# An antibody against a phage tail assembly chaperone

The target was a phage tail assembly chaperone from an unclassified Pleomorphomonas, possibly just one domain of it. Its binding site combined a loop and helix near the N-terminus, a later helix, and the region leading into that helix.

Target sequence: MSPGLHLYFDAFADLDKDRPIGLGGIGAIPFTSIDAYARRLGIDAPDDFRMFMQLIQHMDAVLIDDFRRRRPPEK

Starting antibody Fv: VH: QVQLVQSGAEVKKPGASVKVSCRASGYTSGLVFYHWVRQAPGQGLEWMGWSLPGSDITNYTQKFQGRVTLTTDTSINTAYMELSRLRPDDTAVYYCARTVLGREGSDYFDPWGQGTLVTVSS VL: QSVLTQPPSASGSPGQSVTISCTGTSNDSGLIDSVSWYQHHPGKAPKLMIYEVSKRASGVPDRFSGSKSGNTASLTVSGLQAEDEADYYCNSVSRFLPWVFGGGTKLTVL

Structure prediction before any mutation:
């Protein structure tokens, strides 16, 4: 099954709120958060979950990379 | 706006492989997915799969698992579809098409490439 | 068996209206969540006409309209013109449907 792509964007927007943040910047969305969200959507088959996780983690990597490029160096 | 320009027509023998390119021009904000859709003579449109530039993430219909490889080269804004072990019934026009994730609906194709005719015959 | 069923043909005279249906074959009306319609003239790329059920793509005249009732989506072409003669495909993507096109409808302008 191949769900619509909008599903992944909506999931990422929700999961963006569930990440560690500290002095060193923002951390990645935890695997446990991704797993819990997928369970709520009924994404149970291993290949379907792998697709979901990979898409979320890709969007997350892009966001973190963009955040680090914009952040000025500390003195 | 964005245009998708595909490589030229190909003639192949059964058992060979073909690699079709799709180059994007113009600016797009958002996360872009490239889709491949084919139309055999006298048939309707058939979705084959998508790829996500800047990643190894792809999705194919089961029909094409093991025979299709979707790749991208972000340095030249180009997506590729390679179909191996060609059969005569793979003769079709192959289209690339785009979706943009997270803006104004992400589950429709716009724009489409002009199509690439692939003919498989002995 | 196509998941999305369209009539193979439709026709109308210039100035008339024609409606093309696109029906899911599953038993739940919610399986067609987002529908798009494509016009395909032979030898050209398909062109997006309607997205998200009823929204017109840029440059598409307002005589093209889309709607949905239950698991049936409809494309209505009013004020038919000769250039509307083409193949029309619906596409739906939902959580549970694969990326799939309807079988296509050949629209003839008499």
């Amino acid at each position: 099954m191949s769900p619509g792509l909008h599903l992944y964007f909506d999931a990422f927007a929700d999961l963006d709120k569930d990440r560690p943040i500290g002095l060193g910047g923002i951390g990645a969305i935890p695997f446990t958060s991704i797993d819990a969200y997928a369970r709520r959507l009924g994404i149970d088959a291993p290949d379907d979950f792998r697709m979901f996780m990979q898409l979320i983690q890709h969007m997350d990597a892009v966001l973190i990379d963009d955040f680090r490029r914009r952040r000025p160096p500390e003195k | 706006q964005v245009q998708l320009v595909q490589s030229g027509a190909e003639v192949k023998k059964p058992g060979a492989s073909v690699k079709v390119s799709c180059r994007a021009s113009g600016y797009t904000s958002g996360l872009v997915f490239y889709h491949w859709v084919r139309q055999a003579p006298g048939q309707g449109l058939e979705w084959m799969g998508w790829s996500l530039p800047g990643s190894d993430i792809t999705n194919y219909t089961q029909k094409f698992q093991g025979r299709v490889t979707l790749t991208t080269d972000t340095s030249i804004n180009t997506a590729y579809m390679e179909l191996s072990r060609l059969r005569p019934d793979d003769t079709a026009v192959y289209y690339c098409a785009r979706t943009v994730l997270g803006r104004e609906g992400s589950d429709y194709f716009d724009p489409w490439g002009q199509g690439t005719l692939v003919t498989v015959s002995s | 068996q196509s998941v999305l069923t369209q009539p193979p043909s439709a026709s109308g005279s210039p100035g008339q209206s024609v409606t093309i249906s696109c029906t899911g074959t599953s038993n739940d009306s919610g399986l067609i969540d987002s529908v798009s319609w494509y016009q395909h003239h032979p030898g050209k790329a398909p062109k997006l006409m309607i997205y998200e059920v009823s929204k017109r793509a840029s440059g598409v005249p307002d005589r093209f309209s889309g709607s949905k009732s239950g698991n049936t989506a409809s494309l209505t072409v009013s004020g038919l013109q000769a250039e509307d003669e083409a193949d029309y495909y619906c596409n739906s993507v939902s959580r549970f449907l694969p990326w799939v096109f309807g079988g296509g409808t050949k629209l003839t302008v008499l």

All structures and outcomes here were model predictions, and experiments might show something different. Antibody residues are labelled VH or VL and numbered sequentially along each chain; unlabelled residues are the target's.

At the start, CDR-H1 and CDR-H2 lay along the later helix, from M51 to M59. CDR-H3 met L5, H6 and F9, while CDR-L3 reached G4, L5, L7 and L41.

## CDR-H2 and the later helix

In trial 1, binding with VH I57E and T58S was predicted to worsen sharply. VH I57 had rested against Q54, L55 and H58, whereas VH T58 only grazed M51. The variant could not be placed reliably, perhaps because glutamate brought a charge against the greasy L55.

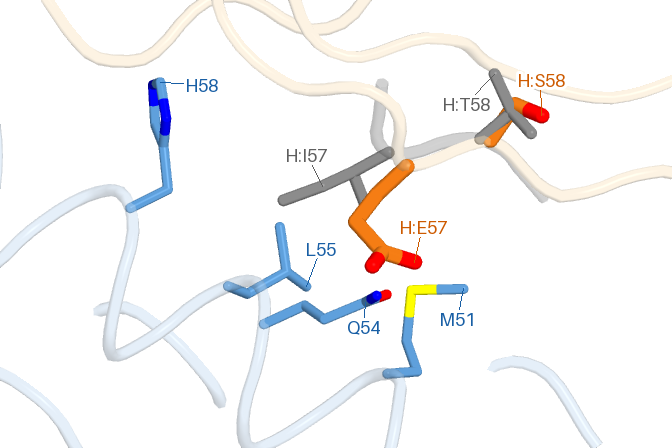
VH I57E and T58S, laid onto the earlier pose near M51, Q54, L55 and H58, with old side chains gray, new ones orange and target residues blue. Each close-up shows one of several predicted models, with close polar atoms joined by dashes; the text goes by what most predictions agree on, which may be fewer bonds.

## The loops around the N-terminus

Trial 2 combined VH T99S with VL S34D and S94T, and the target was predicted to be held more tightly. VH 99 still brushed L5, VL 34 made no lasting contact, and VL 94 lost its backbone hydrogen bond with G4. The gain may have been indirect, since VH R103 now reached F9, VH S106 reached L5 and VL P98 reached S2. All three mutations were kept.

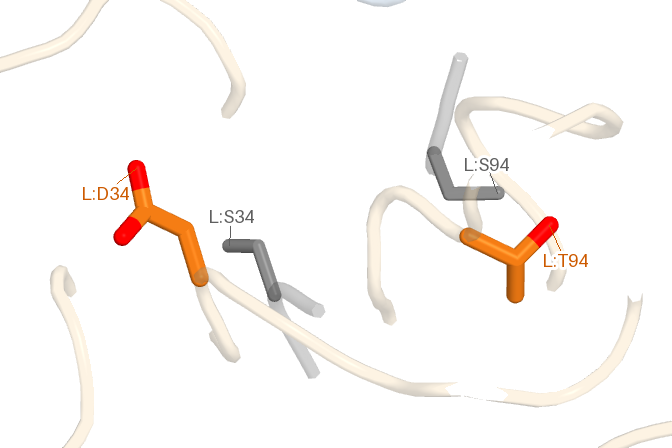
VL S94T and S34D, with no target residue close enough to draw.

With VH S106T plus VL V93L and W99F, trial 3 appeared to bind far less tightly in the model and had no dependable pose. The original residues had all nestled against G4 or L5, so this surface probably needed a close match in shape.

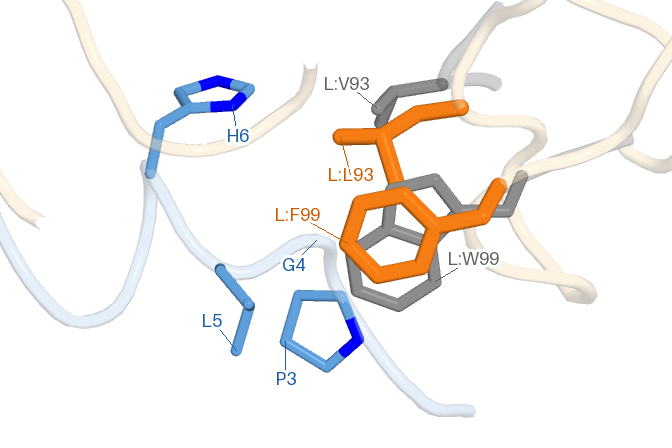
VL V93L and W99F beside P3, G4, L5 and H6.

## Both ends of the site

In trial 4, binding with VH L52A, VH N59G and VL P98L was predicted to worsen. Alanine scarcely reached H58, glycine gave up M51 and a hydrogen bond to S2, and leucine lost proline's contact with S2 and P3. VH D107 also lost its hydrogen bonds to H6, and gains at L5, Y8 and D48 apparently did not compensate.

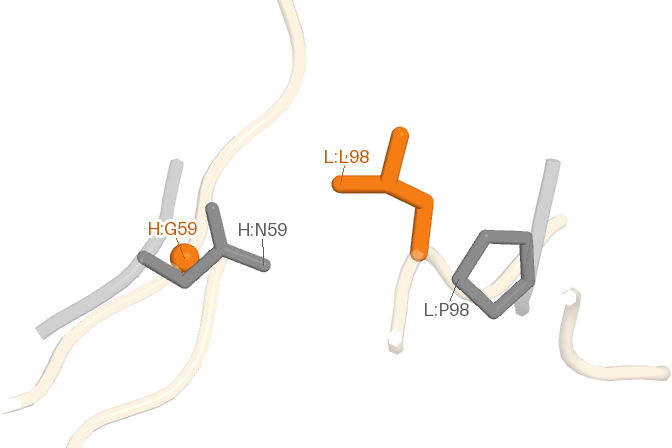
VL P98L and VH N59G, with the old binder laid onto the new pose and no target residue in range.

Trial 5 introduced VH L31F and VL P98E, and the target was predicted to be held far more tightly. Phenylalanine kept leucine's contacts with H58 and M59 and extended to V62, plausibly covering more of the helix's nonpolar face. Glutamate left S2 and P3 behind. The pose shifted too, bringing VH L101 against Y8 and letting the VL R95 backbone hydrogen-bond to it. Both mutations were carried forward, with the credit shared.

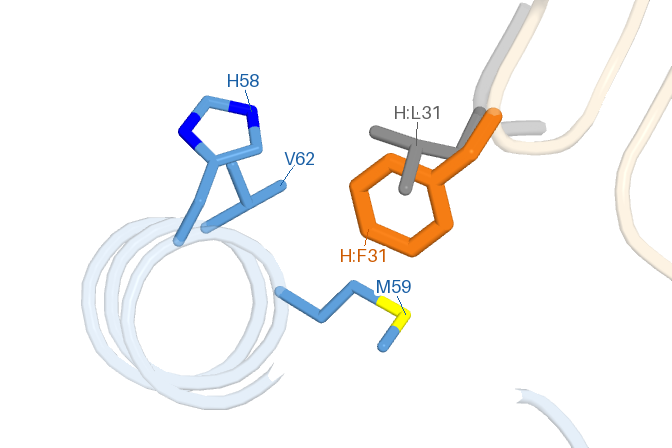
VH L31F beside H58, M59 and V62.

With VH G105F plus VL V93L and W99F, trial 6 appeared to bind far less tightly in the model. The VL replacements still touched G4 and L5, but VH 105 lost its light touch on H6. Hydrogen bonds from VH D107 to H6 and VL R95 to Y8 disappeared, suggesting that the fit around the early helix had loosened.

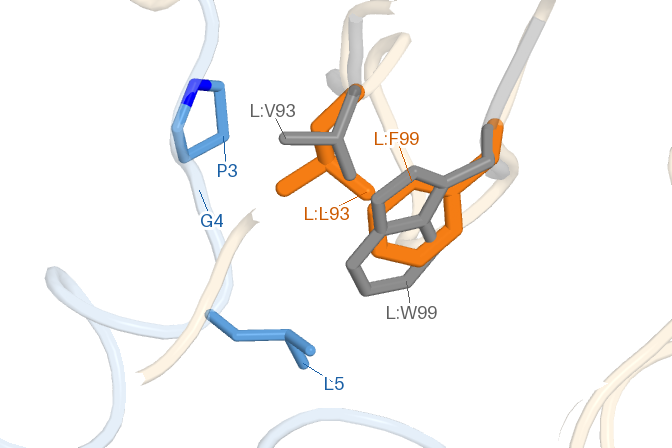
VL V93L and W99F near P3, G4 and L5.

In trial 7, binding with VH S55A and G102W was predicted to worsen greatly. Alanine still met H58. Glycine had skimmed H6 and F9, but tryptophan, for all its bulk, only skimmed F9, and VH L101 left Y8. These small changes did not fully explain the drop.

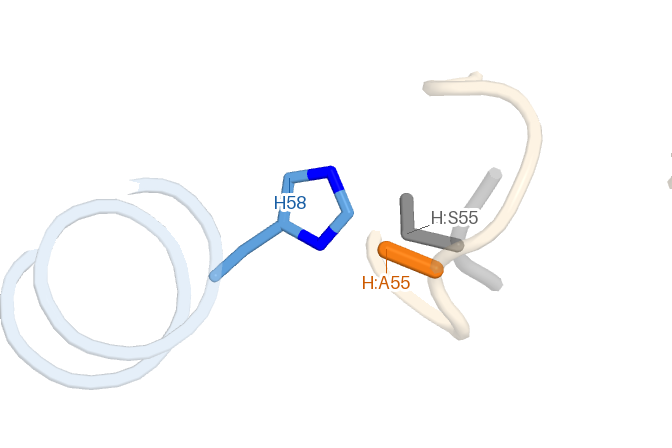
VH S55A next to H58.

## The polar contacts at H6, Y8 and L41

Had trial 8's VH F31Y, VL E52A and VL R95G been adopted, the target would have been held far more weakly, by prediction. Tyrosine hydrogen-bonded to the M59 backbone but lost H58 and V62. Alanine could not reproduce VL E52's hydrogen bond to H6, and glycine dropped VL R95's bonds to Y8 and the L41 backbone. Any of these losses could have mattered.

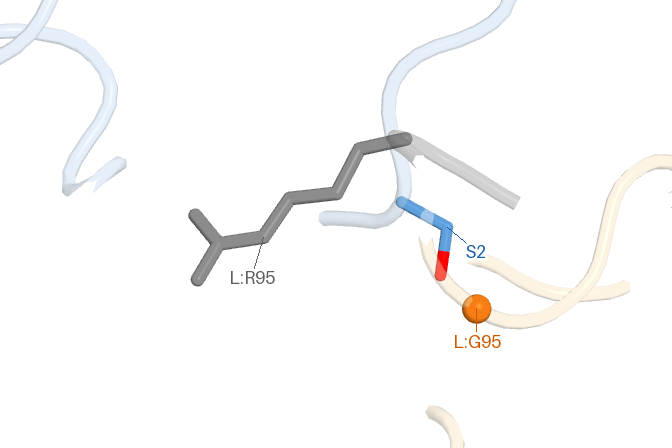
VL R95G near S2, with the old binder laid onto the new pose.

With VH D107F and VL R95H, trial 9 appeared to bind far less tightly in the model, which found no convincing pose. Aspartate had hydrogen-bonded to H6 and the L5 backbone, something a phenyl ring cannot do. Histidine probably lacked arginine's reach toward L41.

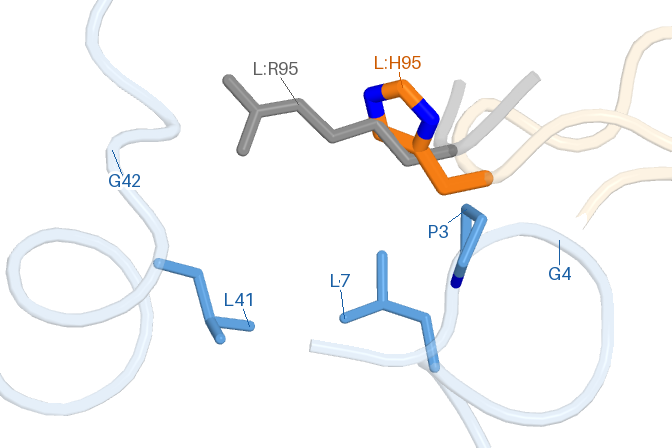
VL R95H near P3, G4, L7, L41 and G42.

In trial 10, binding with VH G102F, VH Y108D and VL D34S was predicted to worsen. The new ring settled against F9, VH 108 stayed clear of the target, and VL 34 lost a glancing contact with H6. VH L101 left Y8, and VH D107 lost side-by-side contact with L5 and its bond to H6, perhaps outweighing the aromatic gain.

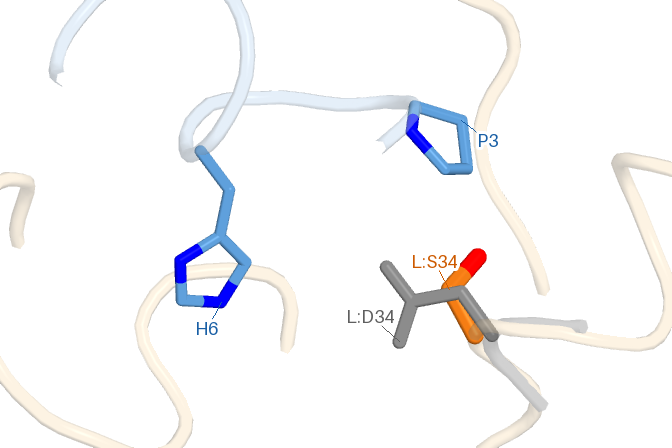
VL D34S near P3 and H6.

## CDR-H1, CDR-H3 and the two helices

Trial 11 made the reversions VH F31L and VL D34S, and the target was predicted to be held more weakly. Leucine retained H58 and M59 but fell short of V62, serine no longer brushed H6, and VH L101 left Y8. This supported a role for the ring without isolating it.

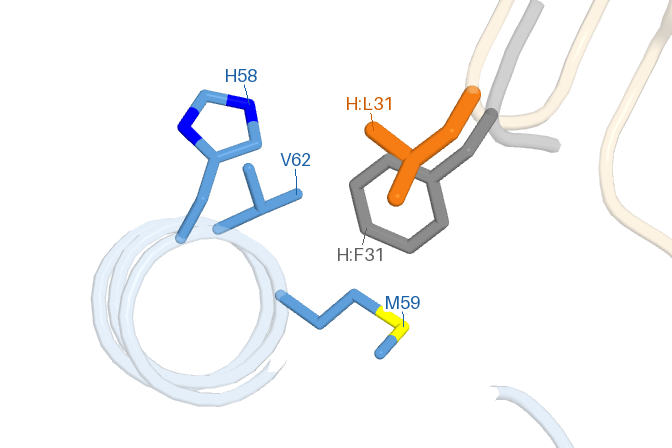
VH F31L beside H58, M59 and V62.

With VH G102T, VH S106G and VL R95K, trial 12 appeared to bind far less tightly in the model. Threonine merely grazed H6 and F9, as glycine had. Removing the VH S106 side chain cost a hydrogen bond to H6 and most of its contact with L5. Lysine kept the backbone bond to Y8 but missed L41, so the likely problem was lost polar anchoring.

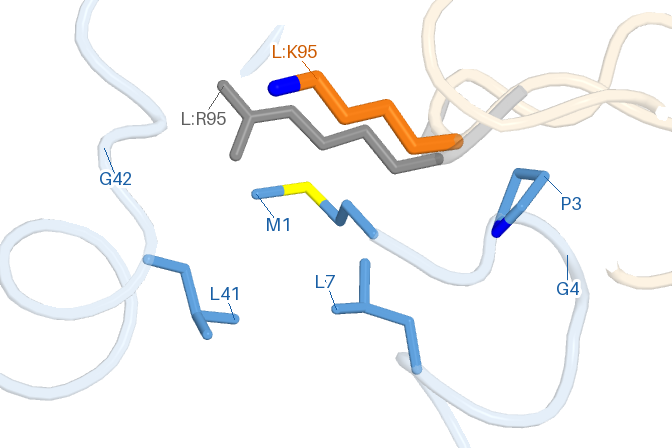
VL R95K near M1, P3, G4, L7, L41 and G42.

In trial 13, binding with VH G102S, VH Y108A and VL L31R was predicted to improve. The backbones of VH S102 and G105 now hydrogen-bonded to H6, and VL D33 met P3, although some contact with L5, Y8 and L55 was lost. VH 108 and VL 31 had no stable contact before or after. Together the mutations may have reshaped the loops around H6, and all three joined the best design so far.

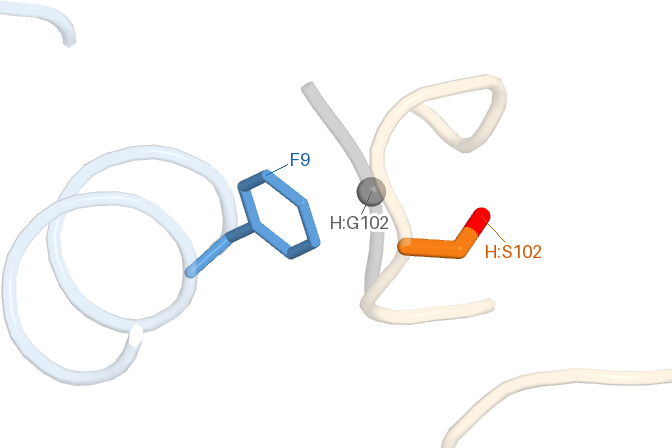
VH G102S near F9.

Had trial 14's VH F31L, L101S and R103S been adopted, the target would have been held far more weakly, by prediction. VH 31 lost H58 and V62, VH 101 lost L5 and M59, and VH 103 lost F9. Both new backbone bonds to H6 vanished too. The smaller side chains probably left too much nonpolar surface uncovered.

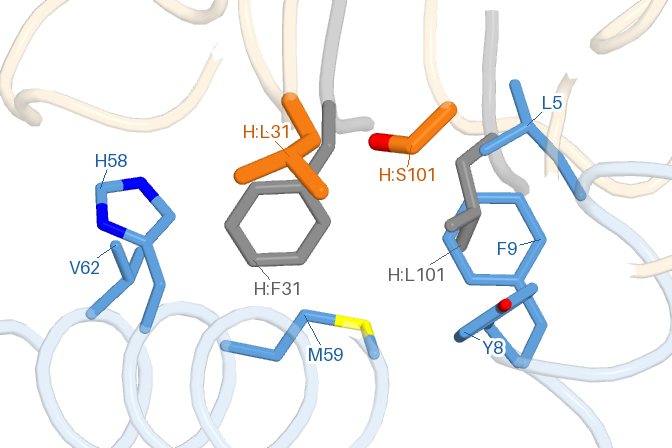
VH F31L and L101S among L5, Y8, F9, H58, M59 and V62.

## The edges of the interface

With VH G54P, VH N59H and VL D34Y, trial 15 appeared to bind less tightly in the model. Proline, like glycine, hardly touched H58, while histidine sat more firmly against M51 and tyrosine reached P3. However, VL D33 left P3 and VH S102 lost its bond to H6, so the added bulk may have displaced useful contacts.

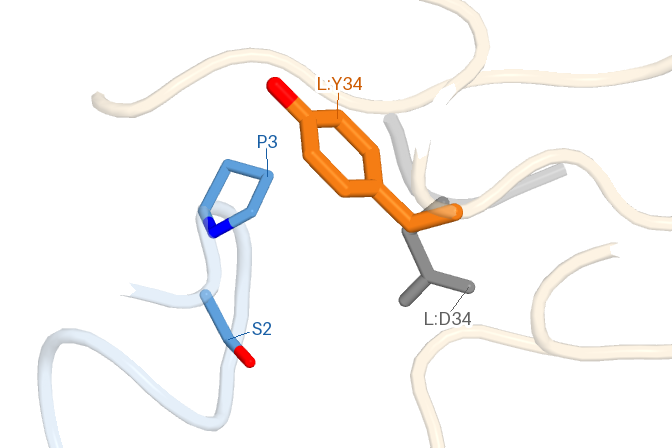
VL D34Y near S2 and P3.

In trial 16, binding with VH F109L, VL A57P and VL R95K was predicted to hold about steady, and the mutations were not kept. The first two positions stayed off the target. Lysine lost arginine's bond to G42 but this time preserved those to Y8 and L41, suggesting it could serve when it reached that backbone.

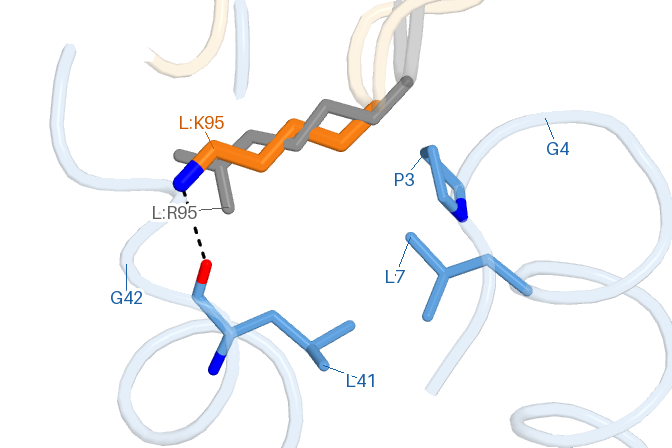
VL R95K near P3, G4, L7, L41 and G42.

Trial 17 combined VH G54S, VH S99L and VL V93T, and the target was predicted to be held far more weakly. Leucine pressed closer to L5, but threonine eased away from G4 and serine lost a faint contact with H58. VH F31 and S55 also left H58, and VH I57 left L55, as though the antibody had tilted on the later helix.

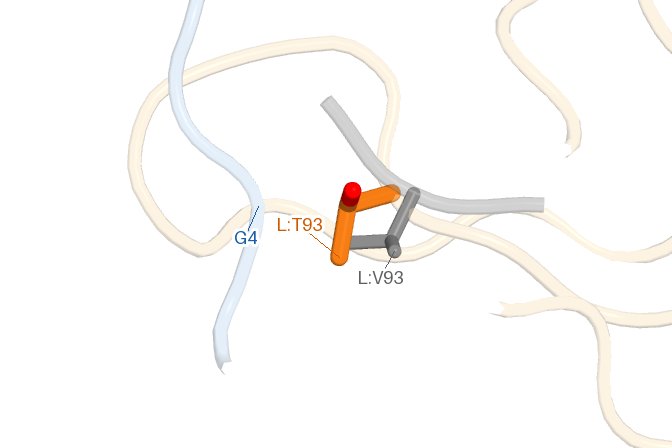
VL V93T beside G4.

## What this target wants

The best design overall came from trial 13 and was predicted to bind far better than the start, with a confidently modelled interface. It carried VH L31F, T99S, G102S and Y108A, and VL L31R, S34D, S94T and P98E.

Final sequences: VH: QVQLVQSGAEVKKPGASVKVSCRASGYTSGFVFYHWVRQAPGQGLEWMGWSLPGSDITNYTQKFQGRVTLTTDTSINTAYMELSRLRPDDTAVYYCARSVLSREGSDAFDPWGQGTLVTVSS VL: QSVLTQPPSASGSPGQSVTISCTGTSNDSGRIDDVSWYQHHPGKAPKLMIYEVSKRASGVPDRFSGSKSGNTASLTVSGLQAEDEADYYCNSVTRFLEWVFGGGTKLTVL

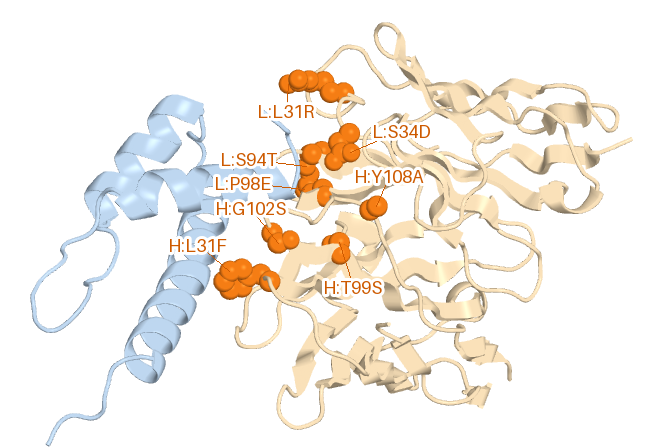
The final complex, with the target pale blue, the binder pale orange and side chains that differ from the start as orange spheres.

The predictions favored nonpolar cover across both helices: phenylalanine at VH 31 for H58, M59 and V62, isoleucine at VH 57 for L55, and leucine at VH 101 bridging L5, F9 and M59. Near G4 and L5, they favored keeping the fit of VL V93 and W99.

They also favored well-placed hydrogen bonds: a small serine at VH 102 in a loop whose backbone met H6, aspartate at VH 107 for the L5 backbone, and a long basic side chain at VL 95 for the L41 backbone.

Combinations that put a charge at VH 57, placed aromatic rings at VH 102, 105 or 107, or trimmed side chains already in contact all fared worse in the model. Because mutations always came in groups, these preferences remained inferences about individual positions.